# Side-chain chemistry of a minibinder against SecB

A methionine projected from a strand of the target, the preprotein translocase subunit SecB of Acinetobacter. Together with nearby phenylalanines it formed a hydrophobic surface, bordered by charged side chains and a loop. A 78-residue minibinder was modelled against this site, and each mutation was made on the best design so far. All structures and effects on binding were computed rather than measured.

Target sequence: MSVKLLDHKVMRSLVIFNSDLMDFFSKVKTVEDLPLNHEIIQPTDSVDGIYFVHYQFKHEPKLLEDNDEVKELAVIDMFFRFEVIDEEEVEQKLNNCIPSICYPYMRSFLNTLFANSGVEPVYLPLWFYKDS

Starting binder sequence: QSFFLGDDMDPAWIDVVLRFAIKLIKESPKNAKEIVRYYFGDGDDVDEIAGLLLAAAEGGDKDELIRRARRILRRRQQ

## The polar margins

The first variant carried threonine in place of Asp63, a residue of the binder's fourth helix that only grazed the target's loop at Thr44. Against the starting design, predicted binding was equivalent. Threonine made equally little contact, and the mutation was not kept.

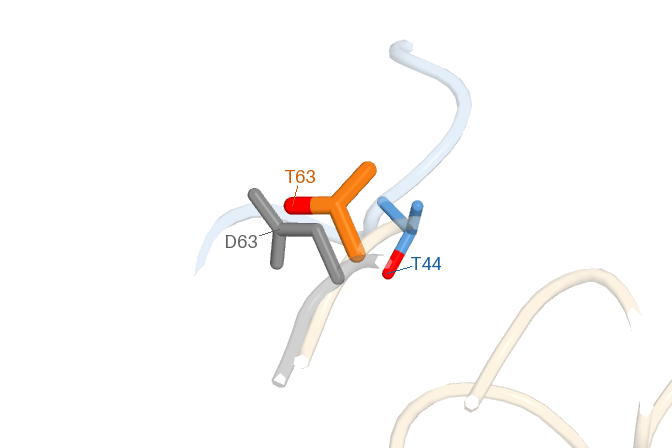
Threonine (orange) in place of Asp63 (gray) is shown beside the target's Thr44 (blue). Throughout, dashed lines are the polar contacts of just the one model drawn; the discussion ignores those that don't recur across predictions.

As for asparagine in place of Asp63, the binder again ended up with about the same predicted affinity. The amide also just brushed target Thr44, suggesting that the negative charge contributed little here. Aspartate stayed.

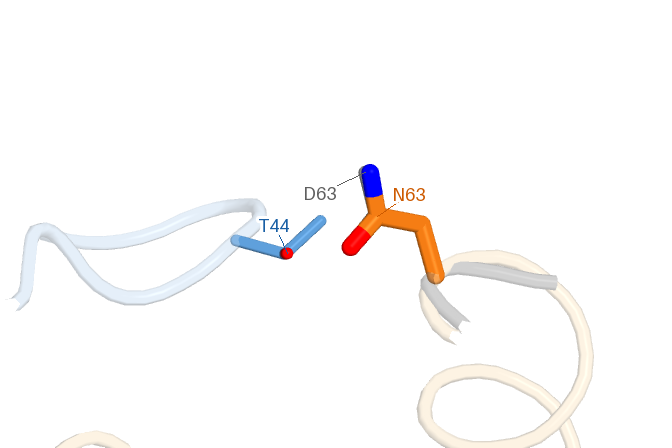
Asparagine in place of Asp63 is shown with target Thr44.

On the binder's first helix, Glu27 formed salt bridges with the target's Arg12 and Lys58. The variant with methionine in place of Glu27 was expected to bind less avidly than the starting design. Methionine found no stable contact, probably because an uncharged side chain could not replace a carboxylate beside these basic residues.

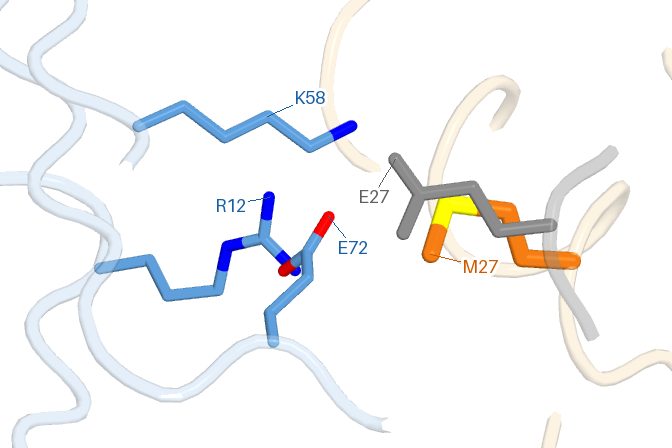
Methionine in place of Glu27 is shown with target Arg12, Lys58 and Glu72.

## The hydrophobic face of the strands

Isoleucine in place of Val16 enlarged a side chain that rested on the target's Phe52 and Phe79. By the model's reckoning this variant was a stronger binder, and it became the best design so far. Isoleucine kept those contacts and reached target Ile41, while the binder's Asp63 gained packing and a hydrogen bond with target Thr44. The added carbon plausibly filled hydrophobic space that valine had left open.

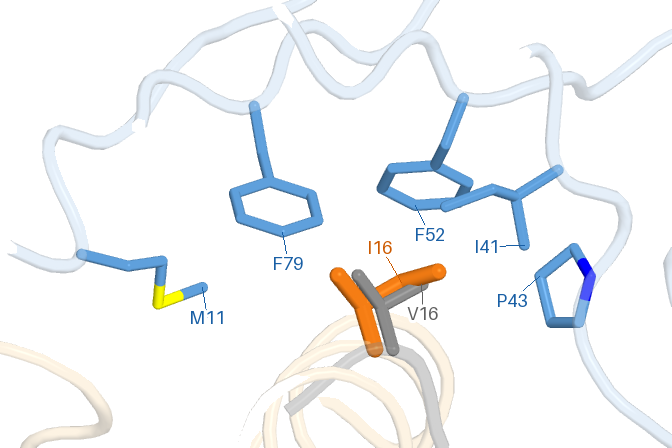
Isoleucine in place of Val16 is shown with target Ile41, Phe52 and Phe79.

One helical turn away, leucine in place of Ala12 altered another contact with target Phe52. Against the best design so far, predicted binding was stronger, and the mutation was carried forward. Leucine touched Pro43 and Val47 of the target's loop as well as Phe52. Covering this nonpolar surface apparently outweighed the loss of the hydrogen bond from the binder's Asp63.

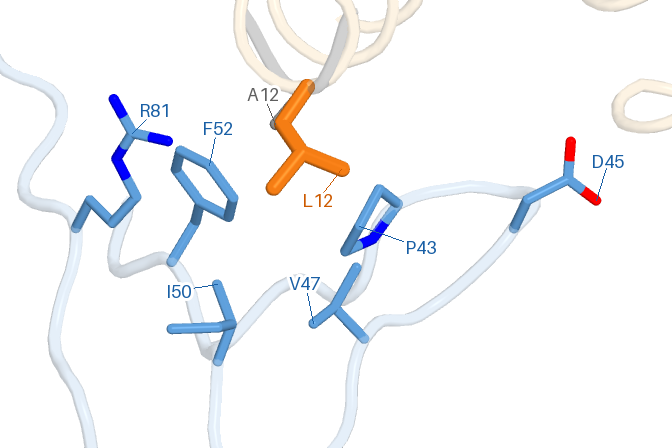
Leucine in place of Ala12 is shown with target Pro43, Val47 and Phe52.

The binder's Phe20 lay against the target's Met11, Arg12, His54, Asp77 and Phe79. With aspartate in place of Phe20, the design ended up binding far worse in the model. Aspartate paired with target Arg12 and still met Phe79, but the other packing disappeared, as did the hydrogen bond from the binder's Tyr39 to the target backbone. A salt bridge seemed poor compensation for a broad aromatic surface.

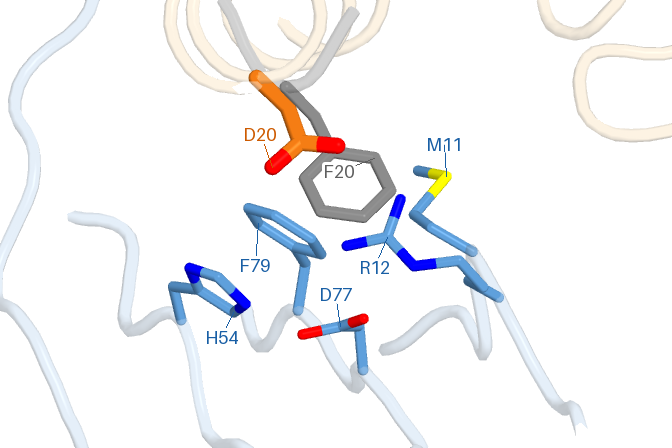
Aspartate in place of Phe20 is shown with target Met11, Arg12, His54, Asp77 and Phe79.

## The strand backbone and the charged rim

Tyr39, on the binder's second helix, made that hydrogen bond to the backbone of target Met11. The variant with valine in place of Tyr39 was predicted to bind less avidly than the best design so far. Valine had no lasting contact with the target, presumably because it lacked both the reach and the hydroxyl group of tyrosine.

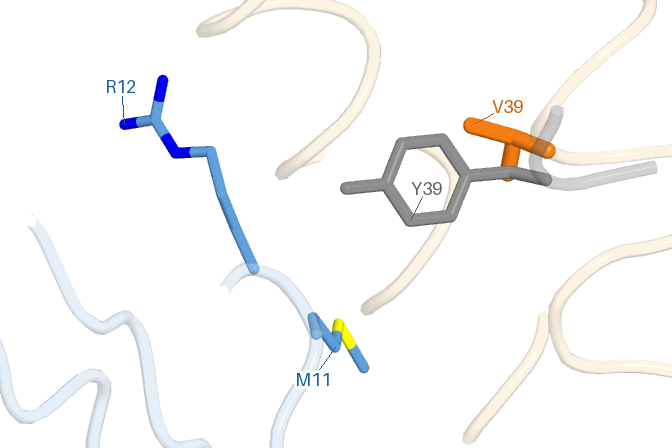
Valine in place of Tyr39 is shown with target Met11 and Arg12.

Tyrosine in place of Asp10 changed a binder loop residue that formed a salt bridge with target Arg81. The model rated this variant a weaker binder. The ring lay against the arginine, but the charge pair was gone and the binder's Trp13 lost its own contact with that residue. Gains elsewhere, a salt bridge from binder Glu27 to target Lys58 and a hydrogen bond from binder Asp63 to target Thr44, apparently did not make up the difference.

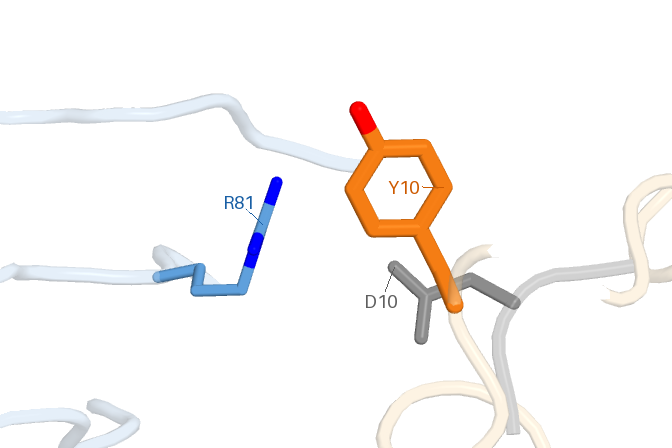
Tyrosine in place of Asp10 is shown with target Arg81.

Lysine in place of Arg70 exchanged a fourth-helix residue that paired with target Asp45. Relative to the best design so far, computed binding was equivalent. Lysine formed the same salt bridge, so either positive side chain seemed adequate, and arginine was retained.

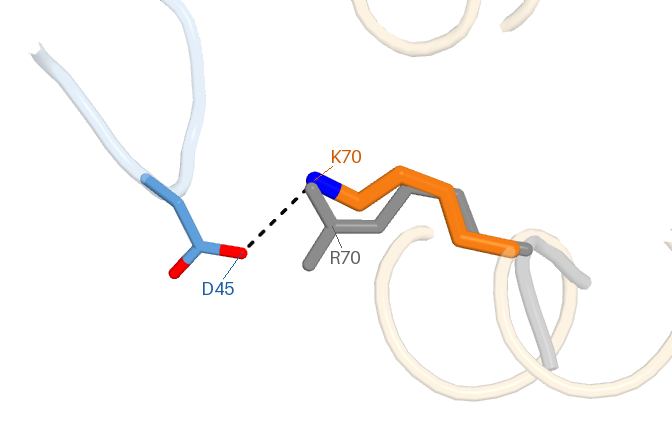
Lysine in place of Arg70 is shown with target Asp45.

As for leucine in place of Asp10, the partner of target Arg81, the binder ended up with weaker predicted binding. Leucine scarcely reached the arginine, although the binder's Glu27 and Asp63 made the same gains as in the tyrosine variant. Both results at this position pointed to the value of the negative charge.

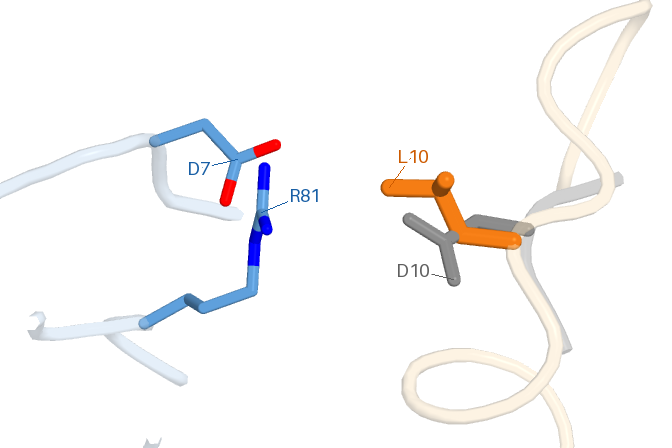
Leucine in place of Asp10 is shown with target Asp7 and Arg81.

## Around the target's methionine

The binder's Val17 sat against target Met11. The variant with glycine in place of Val17 was expected to bind more avidly, and it became the best design so far. Glycine itself hardly touched the methionine, but the binder's Phe3 now settled onto target Lys9 and Met11, and its Glu27 paired with target Lys58. Glycine usually destabilizes a helix, yet removing this side chain may have let neighbouring parts of the binder fit more closely.

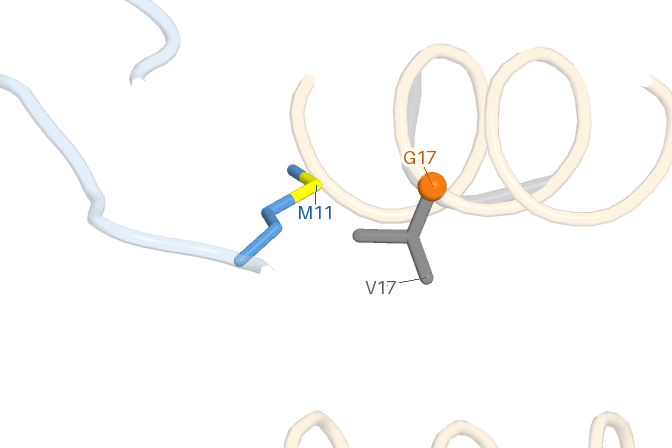
Glycine in place of Val17 is shown with target Met11.

Lysine in place of Phe20 put a flexible, charged chain where the ring had spanned the target from Met11 to His54 and Phe79. By the model's reckoning, this was a far weaker binder. Lysine paired with target Glu39, hydrogen-bonded to His54 and lay along Ile41, His54 and Phe79. However, the binder's Trp13 lost contact with target Met11, and its Leu24 and Glu27 lost target Arg12. The new polar contacts seemingly came at the expense of the surrounding fit.

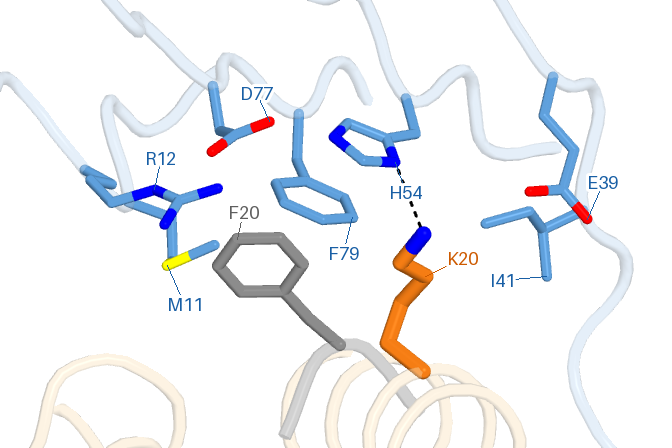
Lysine in place of Phe20 is shown with target Met11, Arg12, Glu39, Ile41, His54 and Phe79.

## The fourth helix and the target's loop

Lysine in place of Asp63 reversed the charge of a residue that by then rested on target Thr44. Compared with the best design so far, predicted binding was equivalent, and the mutation was not kept. Lysine made the same contact, in keeping with a position largely indifferent to charge.

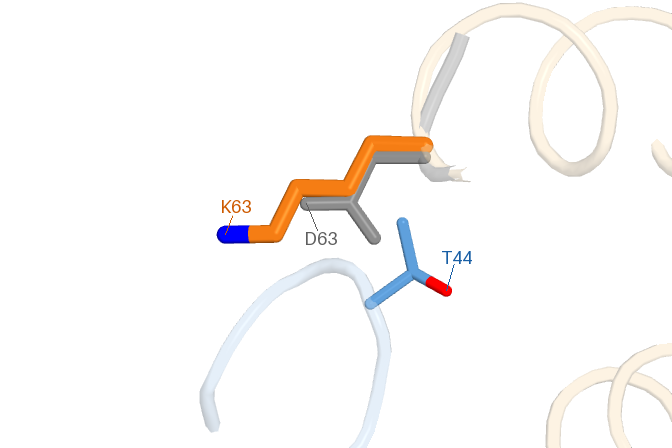
Lysine in place of Asp63 is shown with target Thr44.

The binder's nearby Ile66 only skimmed target Thr44. With glutamate in place of Ile66, the design ended up binding worse in the model. Glutamate's direct contact was just as slight and did not explain the result, but the binder's Arg67 lost its salt bridge to target Asp45. The new carboxylate may have competed for the arginine or repelled the aspartate.

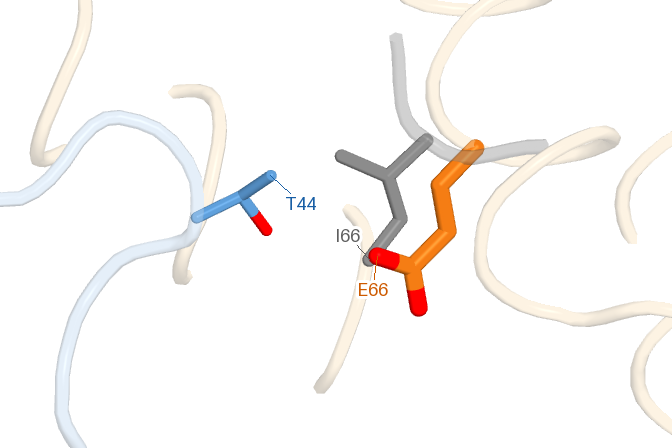
Glutamate in place of Ile66 is shown with target Thr44.

## The first helix and the loop preceding it

The binder's Trp13 hydrogen-bonded to target Asp7 and nestled among that residue, His8, Lys9, Met11, Phe52, Phe79 and Arg81. The variant with histidine in place of Trp13 was predicted to bind far less avidly than the best design so far. Histidine kept only the packing with target Lys9 and Phe52 and made a hydrogen bond to Arg81, while the binder's Leu24 lost target Arg12. The smaller ring probably could not cover the strands as the indole had.

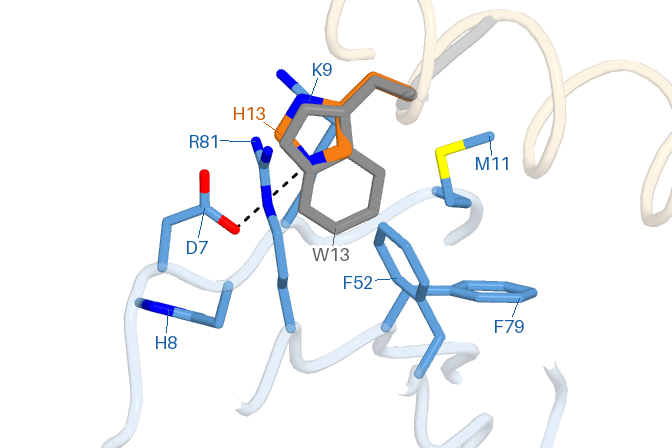
Histidine in place of Trp13 is shown with target Asp7, His8, Lys9, Met11, Phe52, Phe79 and Arg81.

Arginine in place of Lys23 changed the binder's salt-bridge partner for target Glu39. The model judged this variant about as good a binder as the best design so far, and lysine stayed. The bridge persisted, suggesting that either cation served. An added hydrogen bond from the binder's Arg19 to the backbone of target Gln42 brought no evident benefit.

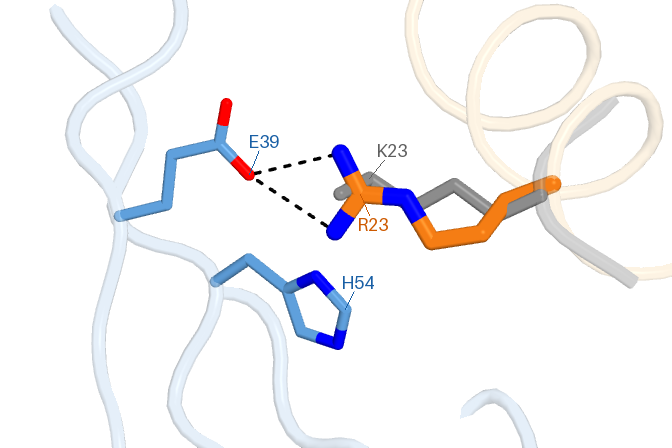
Arginine in place of Lys23 is shown with target Glu39 and His54.

Glycine in place of Arg19 removed a side chain that hydrogen-bonded to target Thr44. Against the best design so far, computed binding was equivalent, and arginine was retained. Glycine made no persistent contact, so the bond had probably been worth little, as is common where water competes for polar groups.

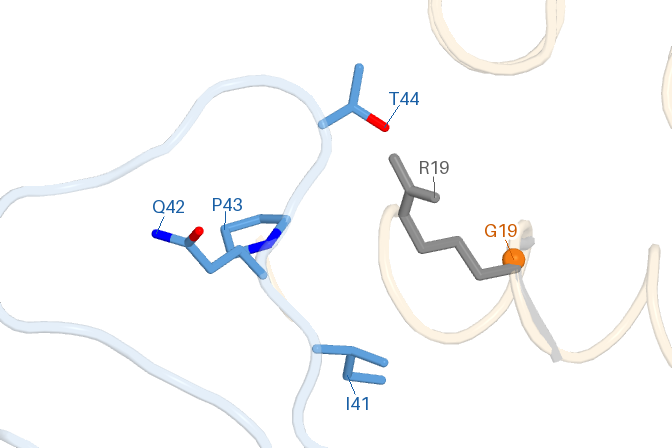
Glycine in place of Arg19 is shown with target Ile41, Gln42, Pro43 and Thr44.

Isoleucine in place of Phe20 set a branched, nonpolar side chain where the ring had met target Met11, Arg12, His54, Asp77 and Phe79. The binder ended up with far weaker predicted binding. Isoleucine no longer reached target Arg12 or His54, and although the binder's Ile16 gained contact with target Met11, its Glu27 lost the salt bridge to target Lys58. Taken with aspartate and lysine, this suggested that the position required the breadth of the ring, and that hydrophobicity alone was insufficient.

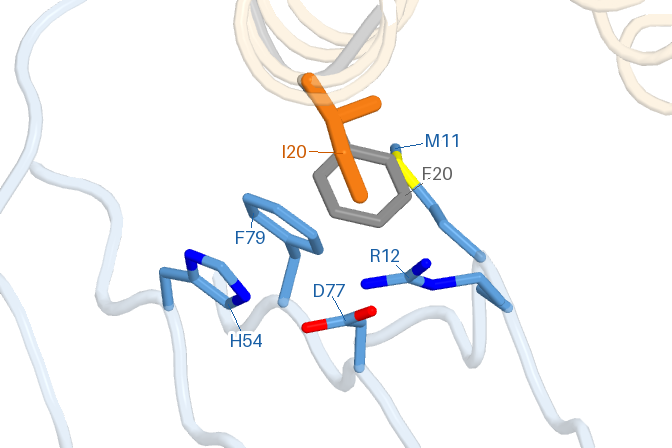
Isoleucine in place of Phe20 is shown with target Met11, Arg12, His54, Asp77 and Phe79.

In the binder's loop, Asp8 formed a salt bridge with target Lys9. The variant with asparagine in place of Asp8 was expected to bind about as well as the best design so far, and it was not adopted. Asparagine made only glancing contact with the lysine, implying that this charge pair was dispensable.

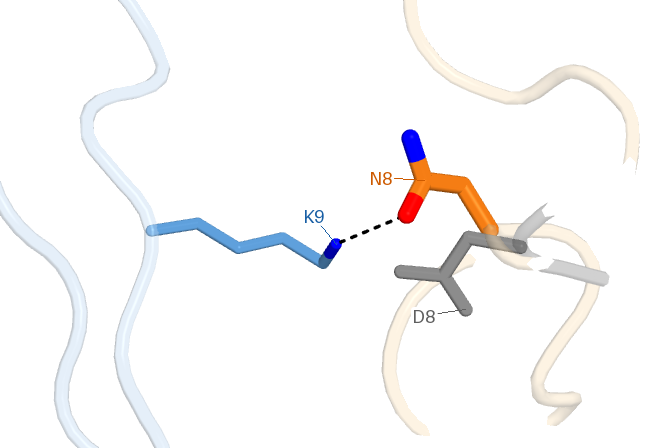
Asparagine in place of Asp8 is shown with target Lys9.

## The interface as a whole

The best design overall carried leucine in place of Ala12, isoleucine in place of Val16 and glycine in place of Val17. It was predicted to bind far better than the starting design, and its interface was modelled with confidence.

Final binder sequence: QSFFLGDDMDPLWIDIGLRFAIKLIKESPKNAKEIVRYYFGDGDDVDEIAGLLLAAAEGGDKDELIRRARRILRRRQQ

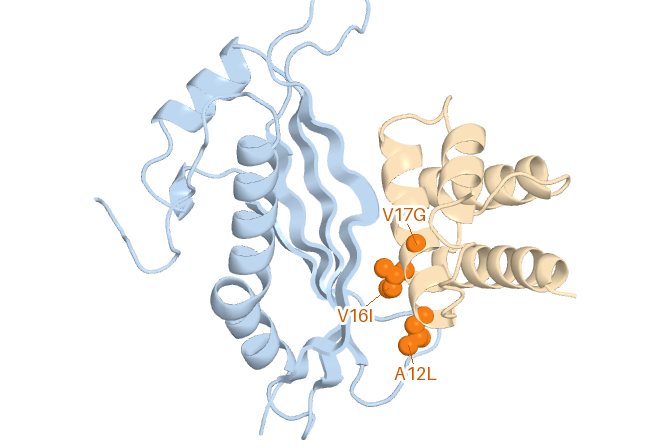
The final complex is shown with the target in pale blue, the binder in pale orange and the side chains that differ from the start as orange spheres.

The predictions favored a binder anchored on the target's strands by two large aromatic side chains, Trp13 and Phe20, where every replacement tried was very costly. Beside them, leucine at binder position 12 and isoleucine at 16 extended the nonpolar contact around target Phe52, whereas glycine was preferred to valine at 17, next to target Met11. The model also favored tyrosine at binder position 39, within reach of the target backbone, and acidic residues at 10 and 27, the first facing target Arg81 and the second Arg12 and Lys58. Either lysine or arginine served at binder positions 23 and 70, and positions 8, 19 and 63 tolerated the mutations tried. The changes to avoid, by these predictions, were shrinking or charging the aromatic anchors, shortening Tyr39, replacing Asp10 or Glu27 with uncharged side chains, and placing a carboxylate at binder position 66.